Mutations in a nanobody modelled against thioredoxin

The nanobody covered a patch of thioredoxin made largely of helices and neighbouring loops, where hydrophobic side chains lay among charged ones. All structures and binding changes described here came from a computational model that assessed predicted interfaces, and none was measured.

Thioredoxin target: MDELEAIRQKKMERLQTMTSGEVLVLDDNNLAETVREHPFVVLDCWAEWCGPCKMVAPVIEELAKEYAGRITFAKLNIDENTGTATKYRISAIPTMLVFRNGEMAGQIIGALPKNHIEQKLQEFM

Starting nanobody: QLQLVESGGGLVQAGGSMRLSCAASRNIDDLIVGWHRQAPGKQRELVAKILVRMTKYADSVKGRFTISRDNTKNTVYLQMNSLKVEDTAVYYCAAEDFYLNEEYWGQGTQVTVSS

Predicted structure:
Amino acid sequence: MDELEAIRQKKMERLQTMTSGEVLVLDDNNLAETVREHPFVVLDCWAEWCGPCKMVAPVIEELAKEYAGRITFAKLNIDENTGTATKYRISAIPTMLVFRNGEMAGQIIGALPKNHIEQKLQEFM
Amino acid sequence: QLQLVESGGGLVQAGGSMRLSCAASRNIDDLIVGWHRQAPGKQRELVAKILVRMTKYADSVKGRFTISRDNTKNTVYLQMNSLKVEDTAVYYCAAEDFYLNEEYWGQGTQVTVSS
């Protein structure tokens, strides 16, 4: 009986997270789990010194809200997470890594307006 | 549960146009919704799908078919132009519930293109 209530509470918490539309903050330690748990992940790779990254950030926040429950948007600082930068051979930022069903499906390089990001994401549907 | 009901199918001459509708029993704003088709003796194939503003089409229908949605009516449309005999199939509306990892299917509507 208490086990059923615990299961229901975890499901409710997961629903709130999945539908919140917030951009997740990921690191080298939680990226793999996140892409396993979420069928469609877009990871904004950025650094503090990157001016164009700061221009993309509000666009990512808009997309996260509009695609809540469908696409999980996240961000990762490459200076603080060199494991990810090395693994995916990130050589330019901003770069969005696209994951489908736990595997990298591609990437979107550069600072783009919202409609262009959407146009490129269509290929990963 | 979600129910999907297709309408608008029928007989049409090659080169003609037809619009299919898929009415959902509840809000589908957060779902990937689309159309699949199955010709006799063939595997079911994706025709088109839509998520928010993003769309994807099978190569065989690009430029001829347009998927759209009306969120106020919980309805998704497939506008089919320049129809070919090869487009003859049963067309199914489908929706993917991303959170629950579930798929929902309509009963299908026949489209027949005569030469």

Residues were numbered sequentially along each chain, without an antibody numbering scheme. At the start, the binder's CDR2 loop lay against target Tyr67, Arg70 and Ile71 and the stretch from Glu118 to Met125. Its CDR3 loop reached target Leu15, Met18, Pro39 and Arg70. Each design was made from the best design so far and compared with it.

1. The predicted binding call for Leu31Phe was no change. Neither leucine nor phenylalanine kept a consistent contact with thioredoxin from this CDR1 position, so the larger aromatic side chain probably had no surface to exploit. The starting design was kept.

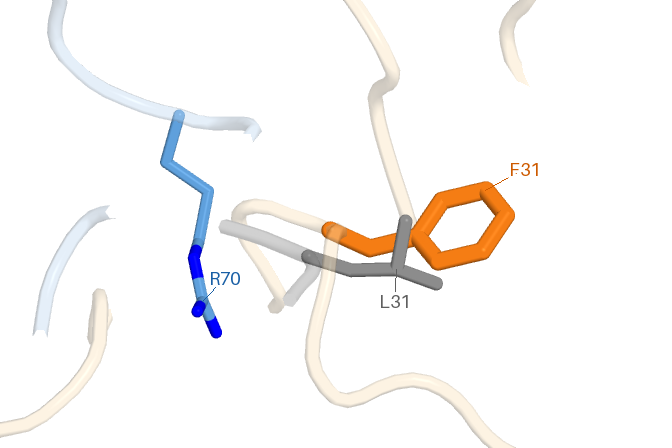
Leu31Phe and target Arg70, with the old side chain in gray, the new one in orange and target residues in blue. Here and below, any dashes link polar atoms that lie close in one sampled model; a bond that most other predictions lack is treated as absent in the text.

2. Binding was evaluated for Ile32Asn, which helped in the model and was carried forward. This CDR1 isoleucine had made no lasting contact, and the polar asparagine only grazed target Met125. Elsewhere, binder Glu96 gained a salt bridge with target Arg100, and binder Tyr99 a backbone hydrogen bond to target Arg14. Binder Lys56 moved its hydrogen bond from the backbone of target Met125 to that of Glu123, while binder Leu51 lost contact with target Tyr67. The benefit was probably indirect, arising from how the loops settled.

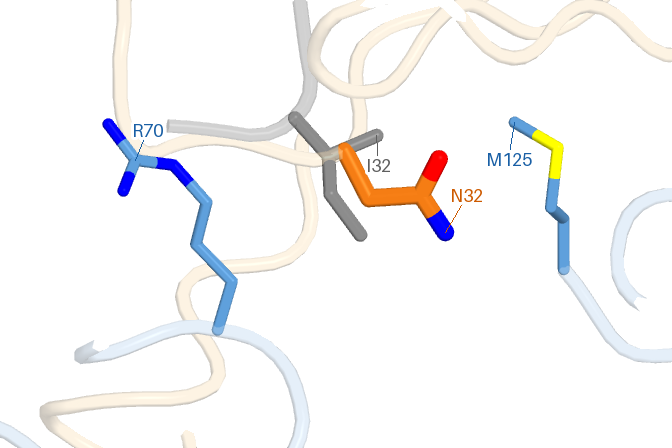
Ile32Asn, shown with target Arg70 and Met125.

3. In this model, Phe98Met appeared to leave the nanobody no better or worse at binding. The CDR3 phenylalanine had rested against target Pro39, Phe40, Arg70 and Arg100, whereas methionine reached only Pro39 and Arg70. The three polar contacts gained in design 2 disappeared, but binder Tyr99 gained a hydrogen bond to target His38 and a contact with Pro39, which may have compensated. Phenylalanine stayed.

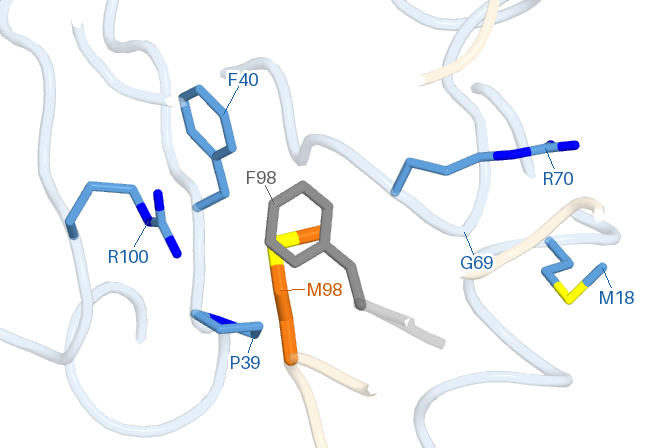
Phe98Met among target Pro39, Phe40, Arg70 and Arg100.

4. Relative to the best design so far, Met54Trp greatly reduced predicted binding. The CDR2 methionine had nestled among target Tyr67, Glu118, Leu121, Gln122 and Met125. The variant could not be placed reliably on the target, so its contacts were unknown. A rigid double ring was probably too bulky for a space that suited a flexible chain.

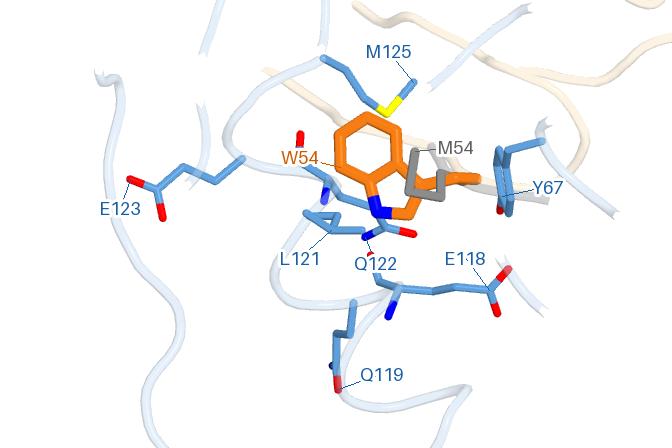
Met54Trp laid onto the earlier design's pose, with target Tyr67, Glu118, Leu121, Gln122 and Met125.

5. The computed binding call for Val52Leu was a gain. In CDR2, valine had touched target Tyr67 and Arg70, while leucine lay against Glu66 and Tyr67. Its extra carbon may have let it fit more closely against this helix while keeping a nonpolar surface next to the tyrosine ring. The mutation joined Ile32Asn in the best design so far.

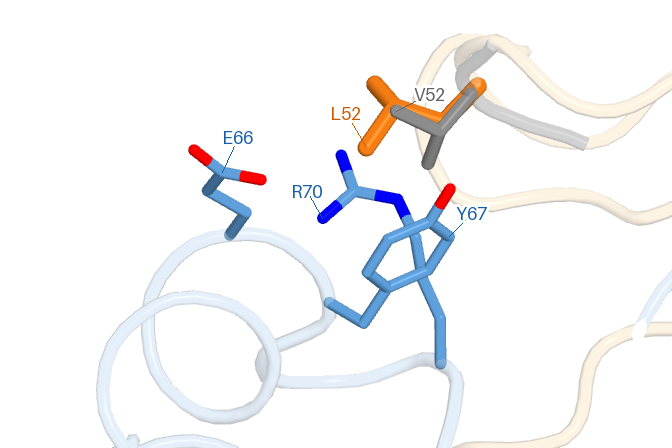
Val52Leu beside target Glu66, Tyr67 and Arg70.

6. Binding was modelled for Asp29Glu, which neither helped nor hurt. The CDR1 aspartate had formed a salt bridge and a backbone hydrogen bond with target Arg70. Glutamate had the same charge on a longer chain but only brushed that arginine, suggesting that these bonds contributed little on their own. Aspartate was retained.

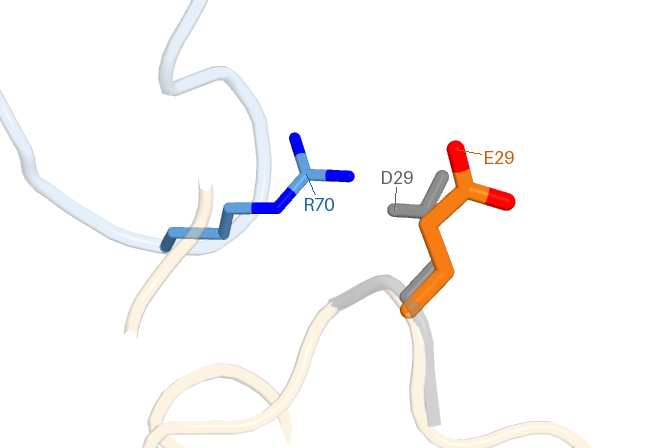
Asp29Glu, shown with target Arg70.

7. In the model, Met54Leu appeared to leave binding about where it was, and it was not adopted. Leucine preserved the contacts with target Tyr67, Glu118, Gln122 and Met125, missing only Leu121. Taken with the tryptophan result, this suggested that the site accepted a medium-sized hydrophobic side chain and did not depend on the sulfur of methionine.

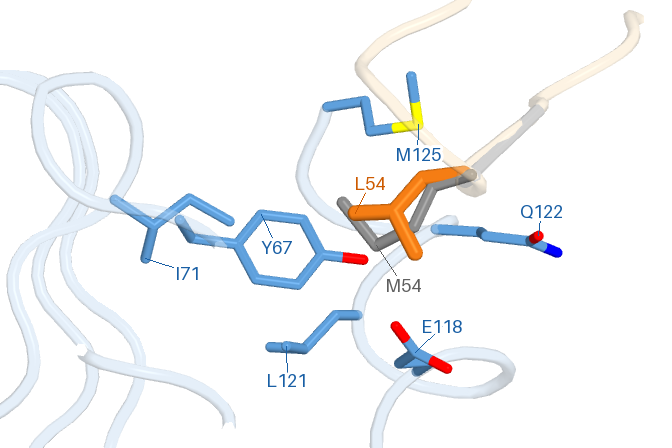
Met54Leu among target Tyr67, Glu118, Leu121, Gln122 and Met125.

8. Phe98Met, now made in the design carrying Leu52, sharply reduced predicted binding. Of the ring's four target partners, methionine kept only Pro39. The salt bridges from binder Asp29 to target Arg70 and from binder Glu96 to target Arg100 were lost, and binder Lys56 returned its hydrogen bond to target Met125. Binder Tyr99 picked up target Met18 and Gly69, apparently without making up the difference. The contrast with design 3 suggested that tolerance of methionine depended on the rest of the binder.

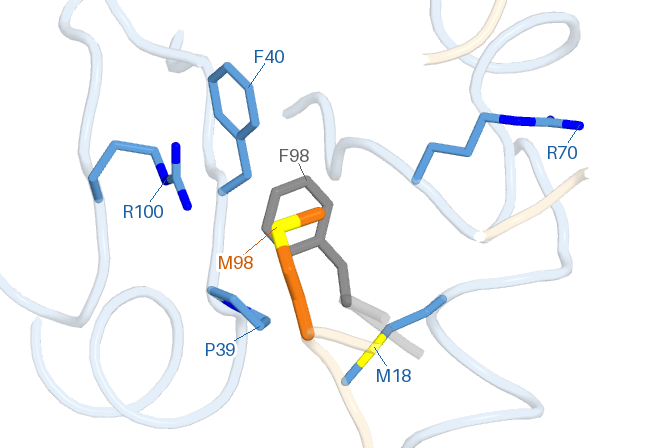
Phe98Met, shown with target Met18, Pro39, Phe40, Arg70 and Arg100.

9. For Tyr99Leu, the predicted binding call was a gain. This CDR3 position faced the helix near the target's N terminus, where tyrosine had contacted Leu15 and Thr19 and made a backbone hydrogen bond to Arg14. Leucine kept all of these and added target Met18. A branched aliphatic chain probably fitted this largely nonpolar helix face better than a flat ring did. The mutation was carried forward.

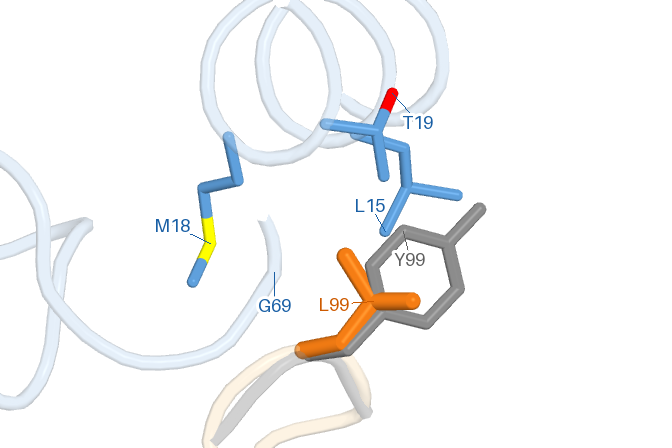
Tyr99Leu beside target Leu15, Met18 and Thr19.

10. Binding was computed for Asp30Gly, which made no real difference and was not kept. The CDR1 aspartate had leaned on target Arg70 and formed a salt bridge with it. Glycine, lacking a side chain, made only glancing contact with target Gly69 and Arg70. As at binder position 29, one ion pair seemed dispensable, perhaps because the neighbouring aspartate remained.

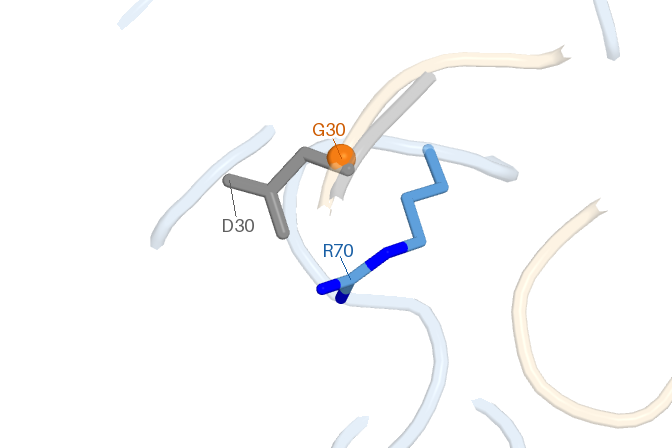
Asp30Gly, shown with target Arg70.

11. In this model, Phe98Asn appeared to leave the nanobody worse at binding. Asparagine still touched target Pro39 and made a hydrogen bond to the backbone of Arg70, but gave up the ring's packing against Phe40, Arg70 and Arg100. Binder Asp29 also lost its salt bridge with target Arg70, and binder Lys49 its hydrogen bond to the backbone of target Met125. The new polar bond was apparently a poor exchange for a broad aromatic surface.

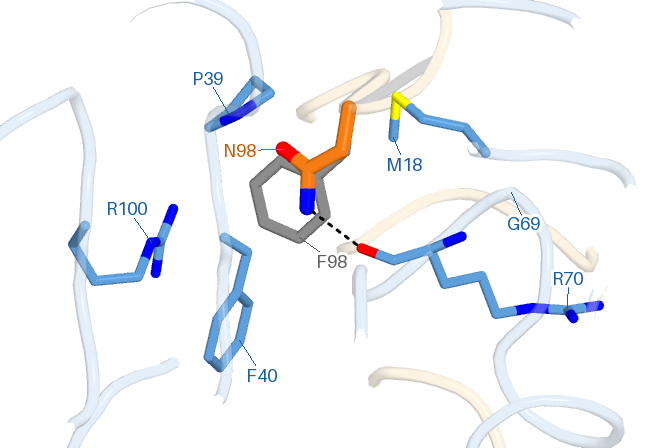
Phe98Asn among target Pro39, Phe40, Arg70 and Arg100.

12. Compared with the best design so far, Phe98Asp reduced modelled binding by a large margin. Aspartate contacted only target Pro39, and binder Asp29 and Glu96 lost their salt bridges. CDR2 contacts shifted too: binder Leu51 met target Tyr67, binder Arg53 leaned on target Glu118, and binder Lys56 switched its hydrogen bond to target Met125. Although two target arginines bordered the site, aspartate paired with neither, so its charge may have been costly to draw out of water.

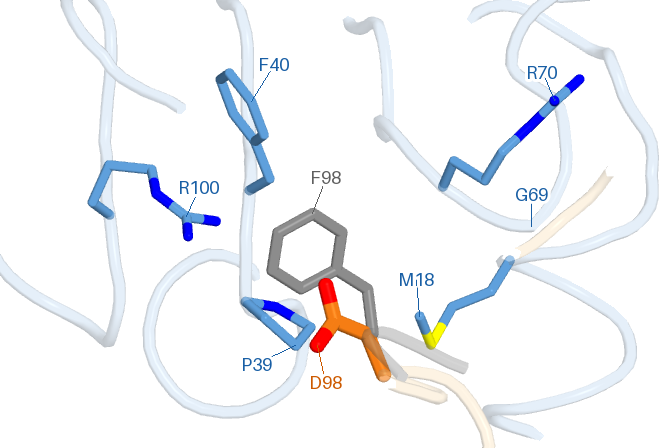
Phe98Asp, shown with target Pro39, Phe40, Arg70 and Arg100.

13. The predicted binding call for Leu51Arg was a large loss. This CDR2 leucine had sat against target Arg70 and Ile71, and the model found no dependable arrangement for the variant complex. A long, positively charged side chain was plausibly a poor match for a site formed by another arginine and a hydrophobic isoleucine.

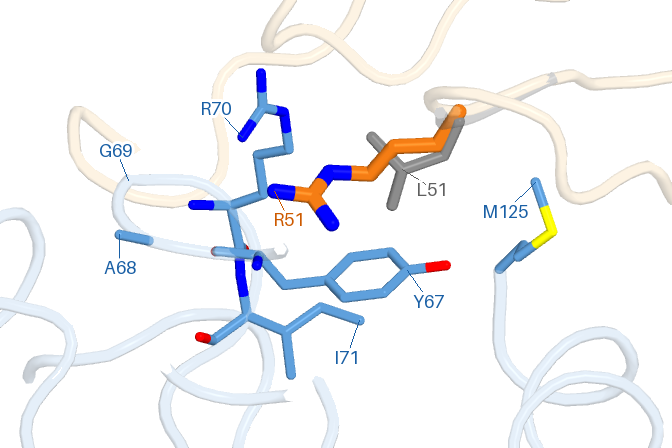
Leu51Arg laid onto the earlier design's pose, with target Tyr67, Arg70, Ile71 and Met125.

14. Binding was evaluated for Leu51Val, which hurt it severely in the prediction. Here too the binder's placement was uncertain, leaving no new contacts to interpret. Valine kept the hydrophobic character but was shorter and branched closer to the backbone, so the site at target Arg70 and Ile71 probably needed leucine's reach and shape as well.

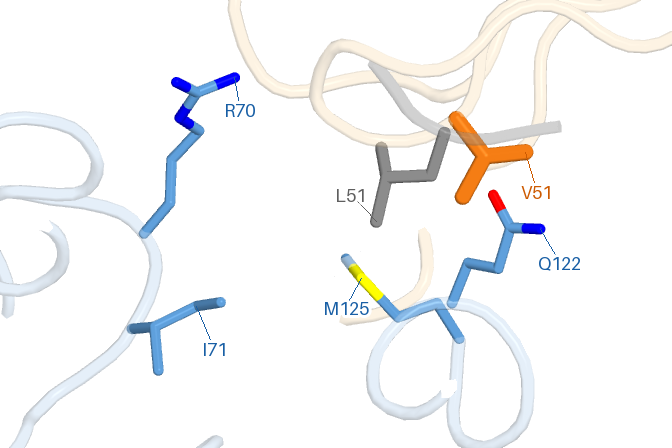
Leu51Val, shown with target Arg70, Ile71, Gln122 and Met125.

15. In the model, Leu99Phe appeared to weaken binding. Phenylalanine retained the backbone hydrogen bond to target Arg14 and the contacts with Leu15 and Thr19, but lost Met18. This matched the pattern of the tyrosine replaced in design 9, suggesting that the aromatic ring, more than the hydroxyl group, had been tyrosine's drawback.

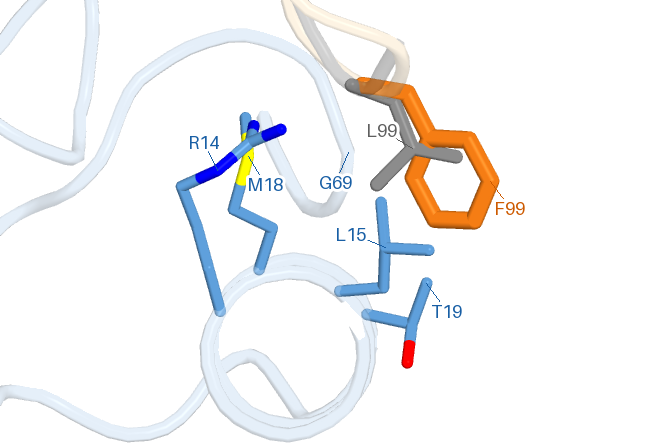
Leu99Phe beside target Arg14, Leu15, Met18 and Thr19.

16. Relative to the best design so far, Leu52Arg reduced predicted binding. By this stage the binder's leucine lay against target Tyr67 and Arg70. Arginine kept both contacts but brought its positive charge close to that of Arg70, making repulsion the likely cause. Leucine was retained.

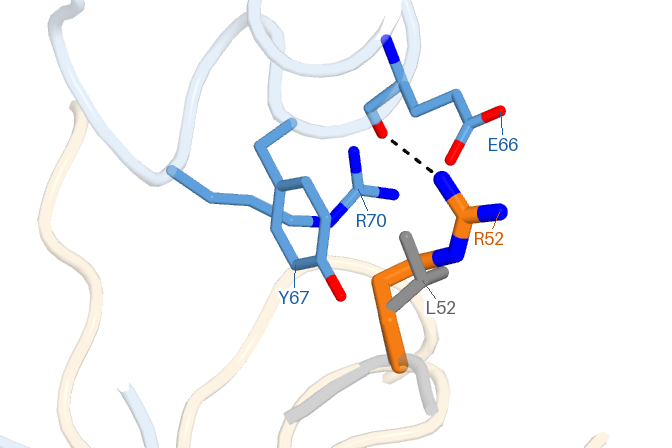
Leu52Arg beside target Glu66, Tyr67 and Arg70.

The best design overall was design 9, which combined Ile32Asn, Val52Leu and Tyr99Leu. It was predicted to bind far better than the starting nanobody, and its interface was modelled with confidence.

Final nanobody: QLQLVESGGGLVQAGGSMRLSCAASRNIDDLNVGWHRQAPGKQRELVAKILLRMTKYADSVKGRFTISRDNTKNTVYLQMNSLKVEDTAVYYCAAEDFLLNEEYWGQGTQVTVSS

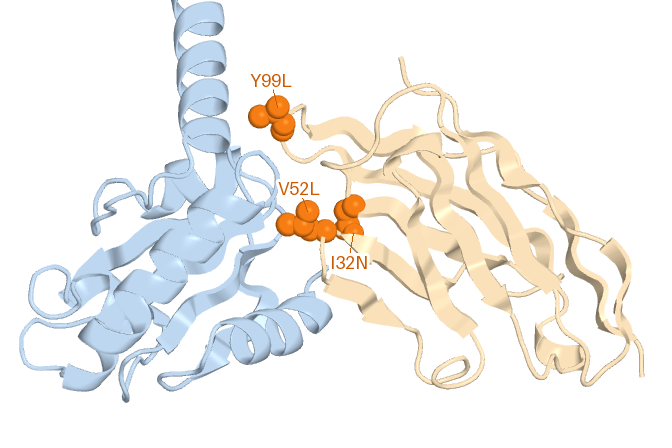
The whole final complex, with thioredoxin in pale blue, the nanobody in pale orange and the side chains that differ from the start as orange spheres.

Against this surface, the predictions favored closely fitted hydrophobic side chains in CDR2 and CDR3. In CDR2, that meant leucine at binder position 51 against target Arg70 and Ile71, leucine at 52 against target Tyr67, and methionine or leucine at 54 between target Tyr67 and the C-terminal helix. In CDR3, it meant phenylalanine at 98, spanning target Pro39, Phe40, Arg70 and Arg100, and leucine at 99 on target Leu15, Met18 and Thr19. Asparagine was preferred to isoleucine at binder position 32, probably for an indirect reason.

Polar contacts accompanied this packing. Binder Arg53 paired with target Glu66 and Glu118, binder Glu96 paired with target Arg100, and binder Lys49, Thr55 and Lys56 made hydrogen bonds near the target's C terminus, although none of these positions was mutated. Binder Asp29 and Asp30 both paired with target Arg70, and each tolerated the one replacement tried.

The predictions argued against arginine at binder positions 51 and 52 beside target Arg70, a shorter side chain at 51, a bulky ring at 54 and aromatic residues at 99. They also disfavored giving up the ring at 98, where small polar or acidic residues lowered computed binding and methionine was tolerated in only one of two backgrounds.